# An antibody Fv against a Runella slithyformis TPR protein

The target is a tetratricopeptide TPR_1 repeat-containing protein from Runella slithyformis. All structures and binding outcomes here were calculated, not measured.

Target sequence: MNSGQYVKAIESYLKAIKFKHDFHEAYYNMGVAYANLGQYENAIKSCQNAIDIKSDYHEAYNNMGVSYANLGQKGQALQCYLKSQALGGDAYNLACWYAVEGQKTEALRWLRQALDKQQISLTHLAQDADWDGLREDAEFKALVANY

Starting Fv: VH: QVQLQQSDAELVKPGASVKISCKASGYSFTSYEMHWVKQKPEQGLEWIGYIRPSNGLTKYNEKFKGKATLTADKSSSTAYMQLNSLTSEDSAVYFCKMGSTSYWGQGTTLTVSS VL: DIVMTQSQKFMSTSLGNRVSVTCKASQNVDNLLAWFQQKPGQSPKTLIYSATNRFSGVPDRFTGSGSGTDFTLTINNVQSEDLAEYFCQQYYSVPFTFGGGTKLEIK

Heavy- and light-chain residues carry the prefixes H: and L:, and target residues have none. Numbering is sequential along each chain.

The starting design lay across several helices and their connecting loops. CDR-L3 followed the target from G72 to Q76, with L:Y92 and L:V94 making backbone hydrogen bonds and L:F96 resting against K74. That lysine also formed a salt bridge with H:E33. The rest of CDR-H1 reached V100 and the region around D132, while H:S100 in CDR-H3 hydrogen-bonded to E101. CDR-H2 met N70 and L71, and other light-chain residues met Q79, W97 and Q103.

## L:S93G

L:S93G, in CDR-L3, was predicted to improve binding. The serine had leaned against Q73 and hydrogen-bonded to it, whereas glycine only grazed G72, Q73 and K74. Since the neighboring residues bound through their backbones, glycine's flexibility and small size may have been worth more than the lost bond. This mutant became the current lead.

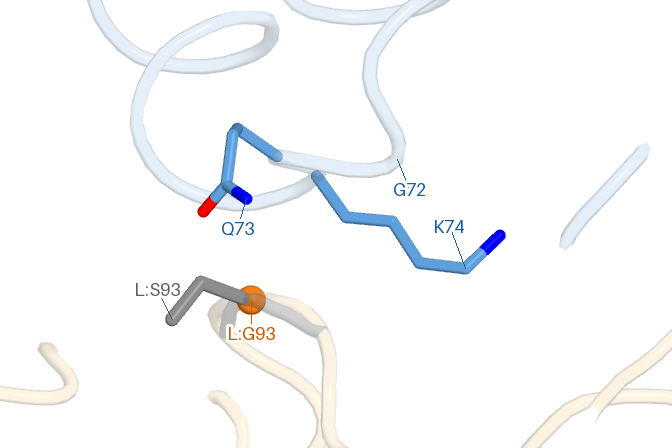
L:S93G beside G72, Q73 and K74, with the old side chain in gray, the new one in orange and target residues in blue. Here and below, any dashes link polar atoms that lie close in one sampled model; the text goes by what most predictions agree on, which may be fewer bonds.

## L:D30Q

L:D30Q ranked far lower than the current lead. The aspartate in CDR-L1 had hydrogen-bonded to Q79, and the mutant could not be placed reliably on the target. Glutamine can also make hydrogen bonds, but it is longer and neutral, so aspartate's reach or charge probably mattered.

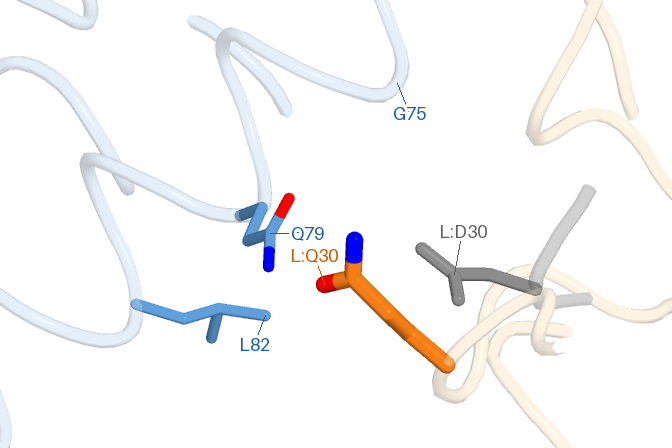
L:D30Q near G75, Q79 and L82.

## H:S31Y/H:Y50L

Together, H:S31Y and H:Y50L were computed to be strongly unfavorable. H:S31 had touched D132 and bonded to the G133 backbone. Tyrosine spread across A99, V100 and D130 through G133, bonding to the A99 backbone, but H:Y32 lost its contact with V100. In CDR-H2, leucine gave up the faint contact of H:Y50 with G72. The new ring may have displaced its neighbor, although neither change can be blamed alone.

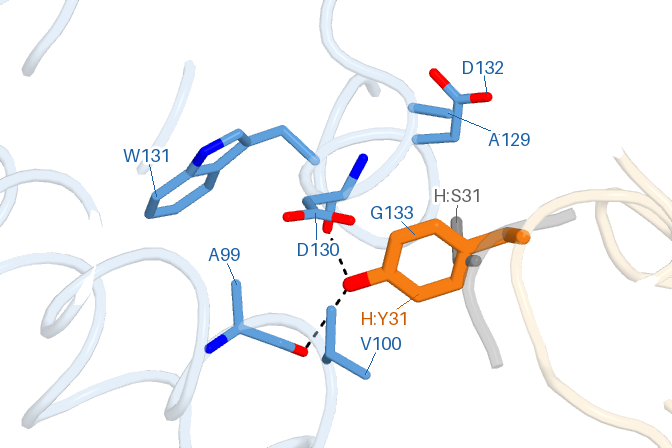
H:S31Y with A99, V100 and A129 through G133.

## H:E33L

H:E33L was predicted to impair binding severely, and no dependable model of the complex emerged. The CDR-H1 glutamate had paired with K74 while lying close to the similarly charged E101. Leucine would remove both the attraction and the repulsion, so the result suggests that the salt bridge was worth considerably more than the repulsion cost.

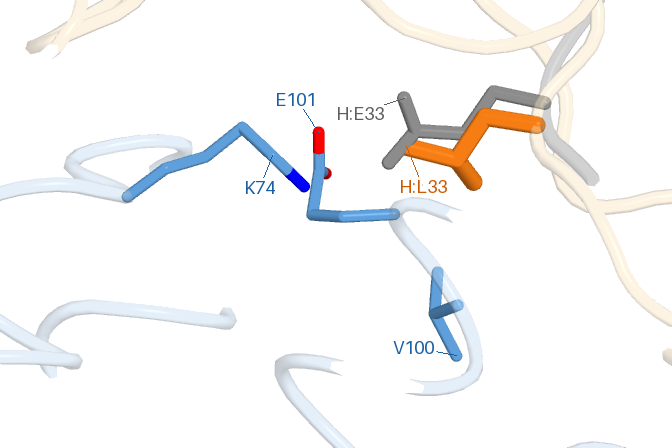
H:E33L near K74, V100 and E101.

## H:K59T

H:K59T ranked higher. The CDR-H2 lysine had bonded to the N70 backbone and lain against L71, while threonine only brushed N70, L71 and G72. Elsewhere, the backbone bond of L:V94 moved from G72 to Q73, and L:Y49 lost contact with Q103. Removing a long, charged side chain may have let the Fv settle differently, but the contacts do not clearly explain the gain. The change joined L:S93G in the current lead.

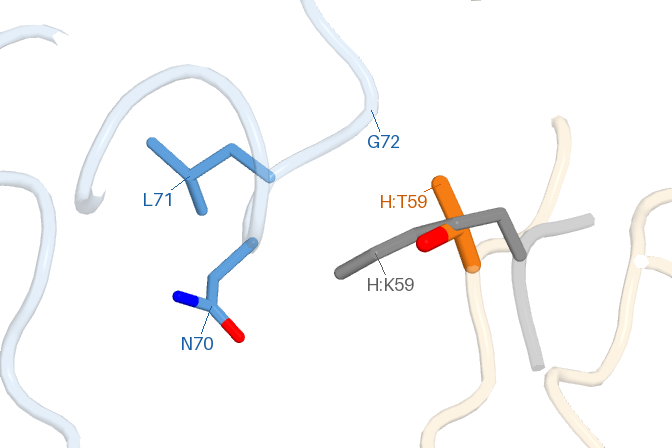
H:K59T beside N70, L71 and G72.

## H:T59S/L:L32F

The combination of H:T59S and L:L32F ranked far lower, with its placement on the target left uncertain. H:T59 had made only light contact, and L:L32 in CDR-L1 had rested against W97. A rigid phenyl ring might not fit where leucine did, but the loss of threonine's methyl group could also have contributed.

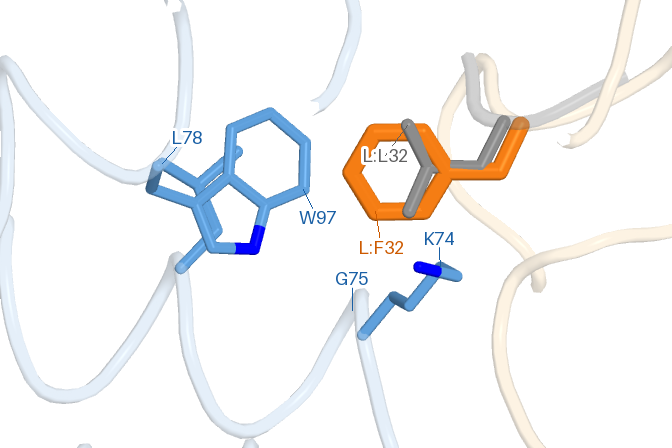
L:L32F near K74, G75, L78 and W97.

## L:G93N

L:G93N was computed to be unfavorable. Where glycine had scarcely met Q73, asparagine pressed against it and hydrogen-bonded to Q76. L:Y49 regained Q103, while H:S31 lost a bond to the D130 backbone. Serine and asparagine both made more contact than glycine yet ranked below it, which suggests that this loop benefited from having no side chain here.

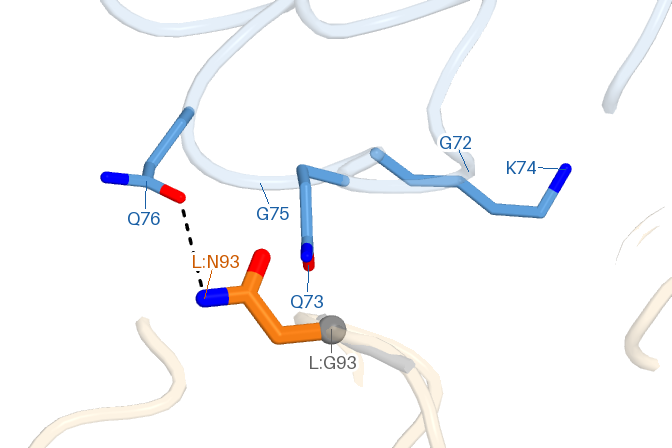
L:G93N along G72 through Q76.

## H:L57N

H:L57N left predicted binding about the same. The CDR-H2 leucine had rested on N70, and the polar asparagine only skimmed it, so this contact apparently contributed little. The current lead kept leucine.

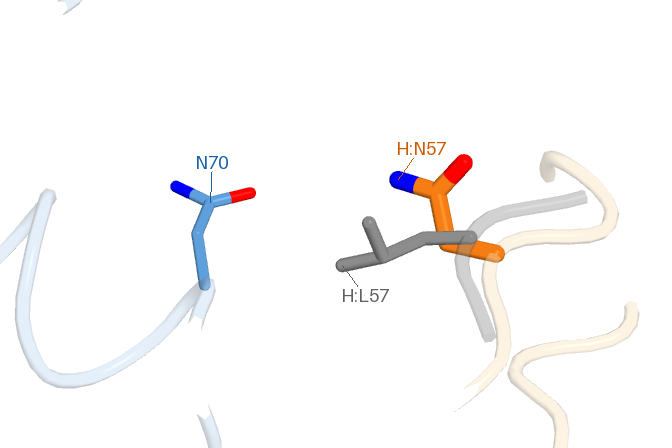
H:L57N beside N70.

## H:S28G/H:S31G

The CDR-H1 pair H:S28G/H:S31G was predicted to improve binding. Both serines had touched D132, and H:S31 had bonded to the backbones of A129, D130 and G133. The glycines made only glancing contacts, but H:Y32 now lay against G133 as well as V100. A slimmer, more flexible loop may have seated that tyrosine better. Neither change was tested alone, and both were carried into the current lead.

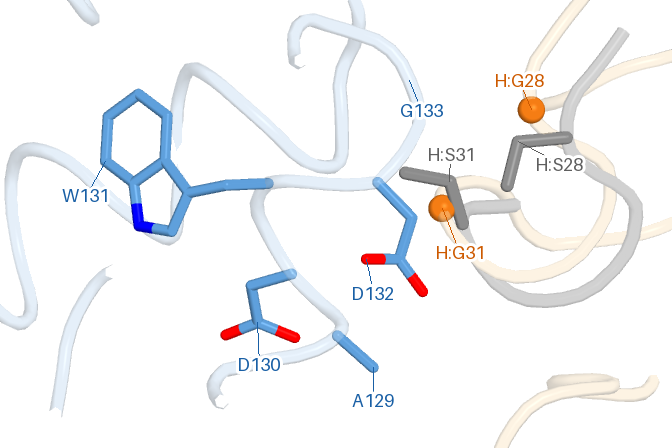
H:S31G and H:S28G beside A129 through G133.

## H:G31H

H:G31H ranked far lower. Replacing glycine's light touch, histidine bonded to the backbones of A99, D130 and G133 and pressed on D132 and G133. Meanwhile H:Y32 lost both V100 and G133. This single change supports the inference that a ring at position 31 competes with the adjacent tyrosine, at a cost that new hydrogen bonds do not repay.

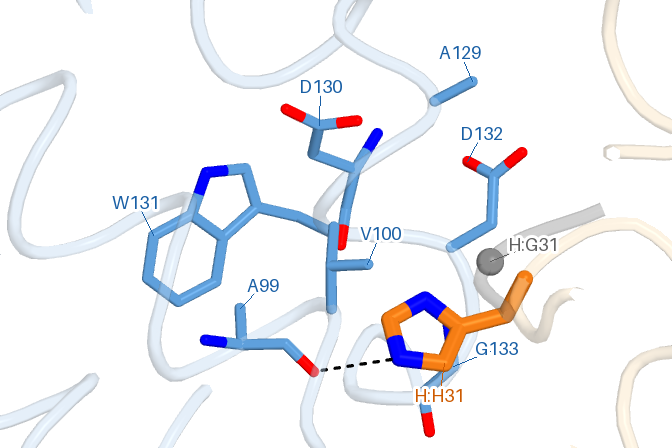
H:G31H with A99, V100 and A129 through G133.

## L:Y49T

L:Y49T was computed to be roughly neutral. The framework tyrosine had lain against Q103, whereas the shorter threonine made no lasting contact with the target. That contact had already come and gone in other mutants and seemed dispensable. The change was not kept.

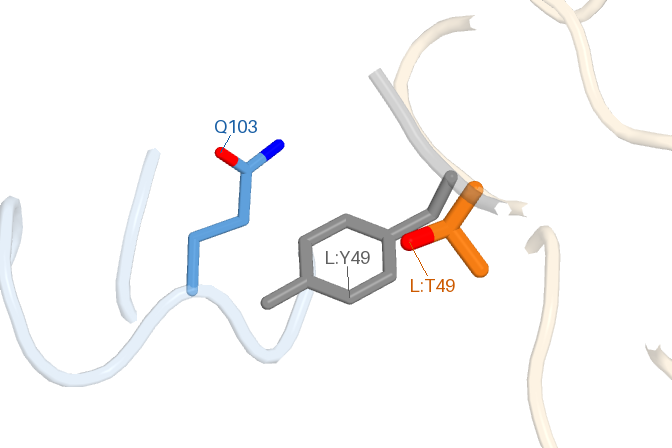
L:Y49T near Q103.

## H:G31W/L:F96L

H:G31W combined with L:F96L was predicted to impair binding greatly. Tryptophan lay against D132 and G133, which glycine had only grazed, but H:T30 lost its bond to D132 and H:Y32 again lost V100 and G133. In CDR-L3, leucine failed to maintain phenylalanine's contact with K74. Crowding in CDR-H1 and poorer coverage of the lysine are both plausible causes, and this mutant could not separate them.

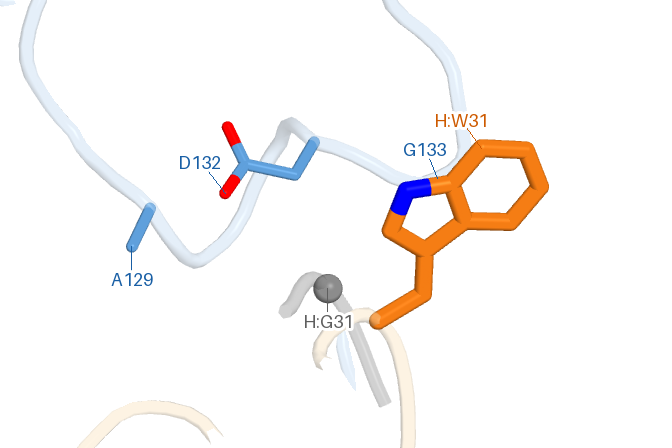
H:G31W beside A129, D132 and G133.

## L:V94E

L:V94E ranked lower. Like valine, the CDR-L3 glutamate rested against G72, but its backbone bond went to G72 instead of Q73. It gained no salt bridge, so the cost may have come from bringing an unpaired charge against a surface better suited to a small nonpolar group.

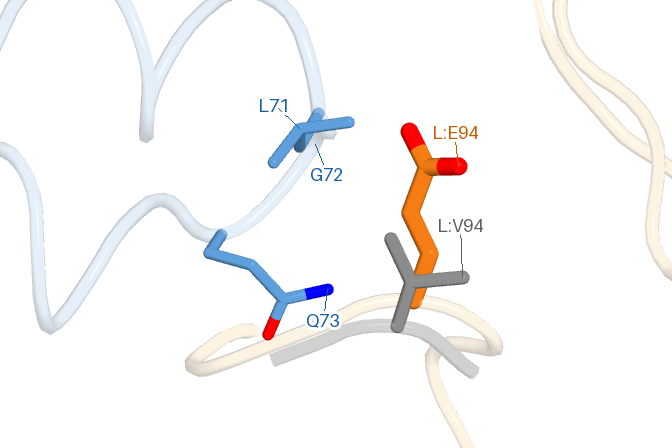
L:V94E beside L71, G72 and Q73.

## L:Y92L/L:G93P

The adjacent changes L:Y92L and L:G93P were computed to be highly unfavorable. The tyrosine had made backbone bonds to K74 and G75, lain over G75 and Q76, and hydrogen-bonded to Q79. Leucine touched G75, Q76 and Q79 without those bonds, while proline, like glycine, hardly met Q73.

The light chain also lost contacts with W97, Q103 and G72, as CDR-H1 gained others with A99, G102 and K74, suggesting that the Fv had shifted. Leucine lacks tyrosine's hydroxyl and proline restricts the backbone, so either could have disturbed the loop.

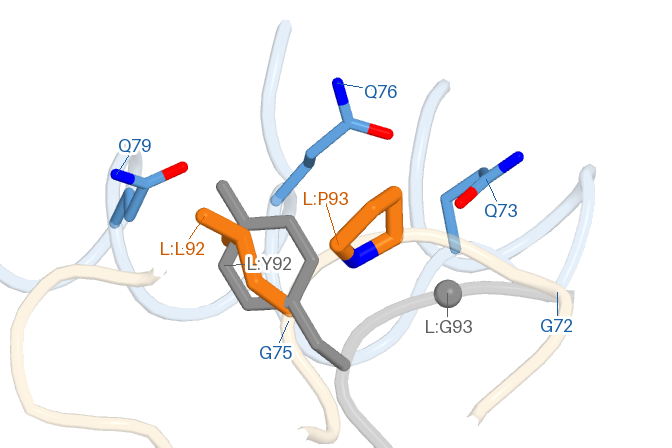
L:Y92L and L:G93P with G72, Q73, G75, Q76 and Q79.

## L:F96W

L:F96W was predicted to impair binding. Both rings lay against K74, so the contacts do not explain the difference. The larger indole may simply have fitted less well.

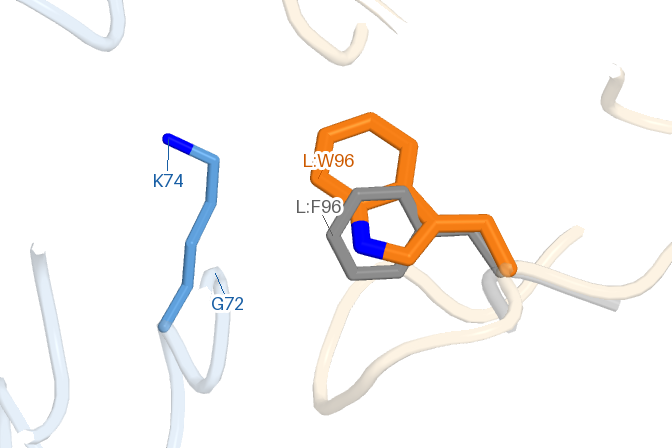
L:F96W near G72 and K74.

## L:S50H

L:S50H ranked about level with the current lead. Histidine preserved the CDR-L2 serine's hydrogen bond to Q103 and also rested against that residue. There appeared to be room for a larger polar group but no advantage to it, and serine stayed.

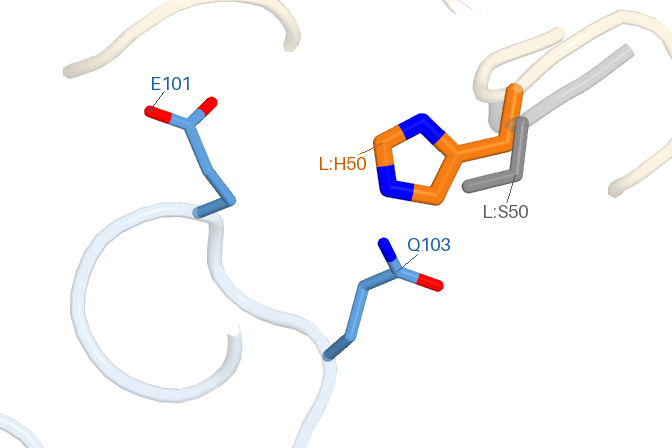
L:S50H near E101 and Q103.

## The final design

The best design carried H:S28G/H:S31G/H:K59T/L:S93G and ranked far higher than the start, with a confidently modelled interface. Every retained change made a side chain smaller. In this model, the unchanged H:R52 also formed a salt bridge with D130 and touched V100.

Final Fv: VH: QVQLQQSDAELVKPGASVKISCKASGYGFTGYEMHWVKQKPEQGLEWIGYIRPSNGLTTYNEKFKGKATLTADKSSSTAYMQLNSLTSEDSAVYFCKMGSTSYWGQGTTLTVSS VL: DIVMTQSQKFMSTSLGNRVSVTCKASQNVDNLLAWFQQKPGQSPKTLIYSATNRFSGVPDRFTGSGSGTDFTLTINNVQSEDLAEYFCQQYYGVPFTFGGGTKLEIK

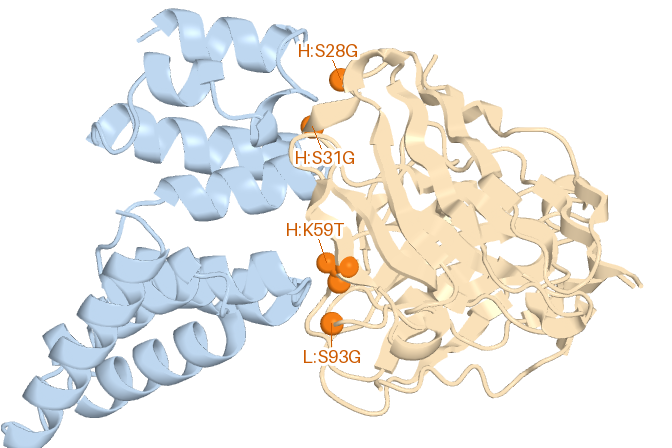
The final complex, with the target in pale blue, the binder in pale orange and side chains that differ from the start as orange spheres.

## What this target wants from a binder

The predictions favor meeting K74 with an acidic side chain at H:33 and phenylalanine at L:96, and offering Q79 an aspartate at L:30. Along G72 to Q76, they favor a CDR-L3 that bonds through its backbone, with glycine at L:93 and a small nonpolar residue at L:94. Tyrosine at L:92 and leucine at L:32, against W97, are sensible to keep, although each was changed only as part of a pair.

Around V100 and G133, the models favor leaving room for H:Y32, with glycines at H:28 and H:31. They also prefer threonine to lysine at H:59. H:T30, H:R52 and H:S100 supplied polar partners for D132, D130 and E101, but were not varied. H:57, L:49 and L:50 each tolerated the one substitution tried.

The predictions argue against rings at H:31, an added side chain at L:93, glutamate at L:94, tryptophan at L:96, and giving up the acids at H:33 or L:30. On this surface, an extra hydrogen bond was often worth less than room for the neighboring residues to fit.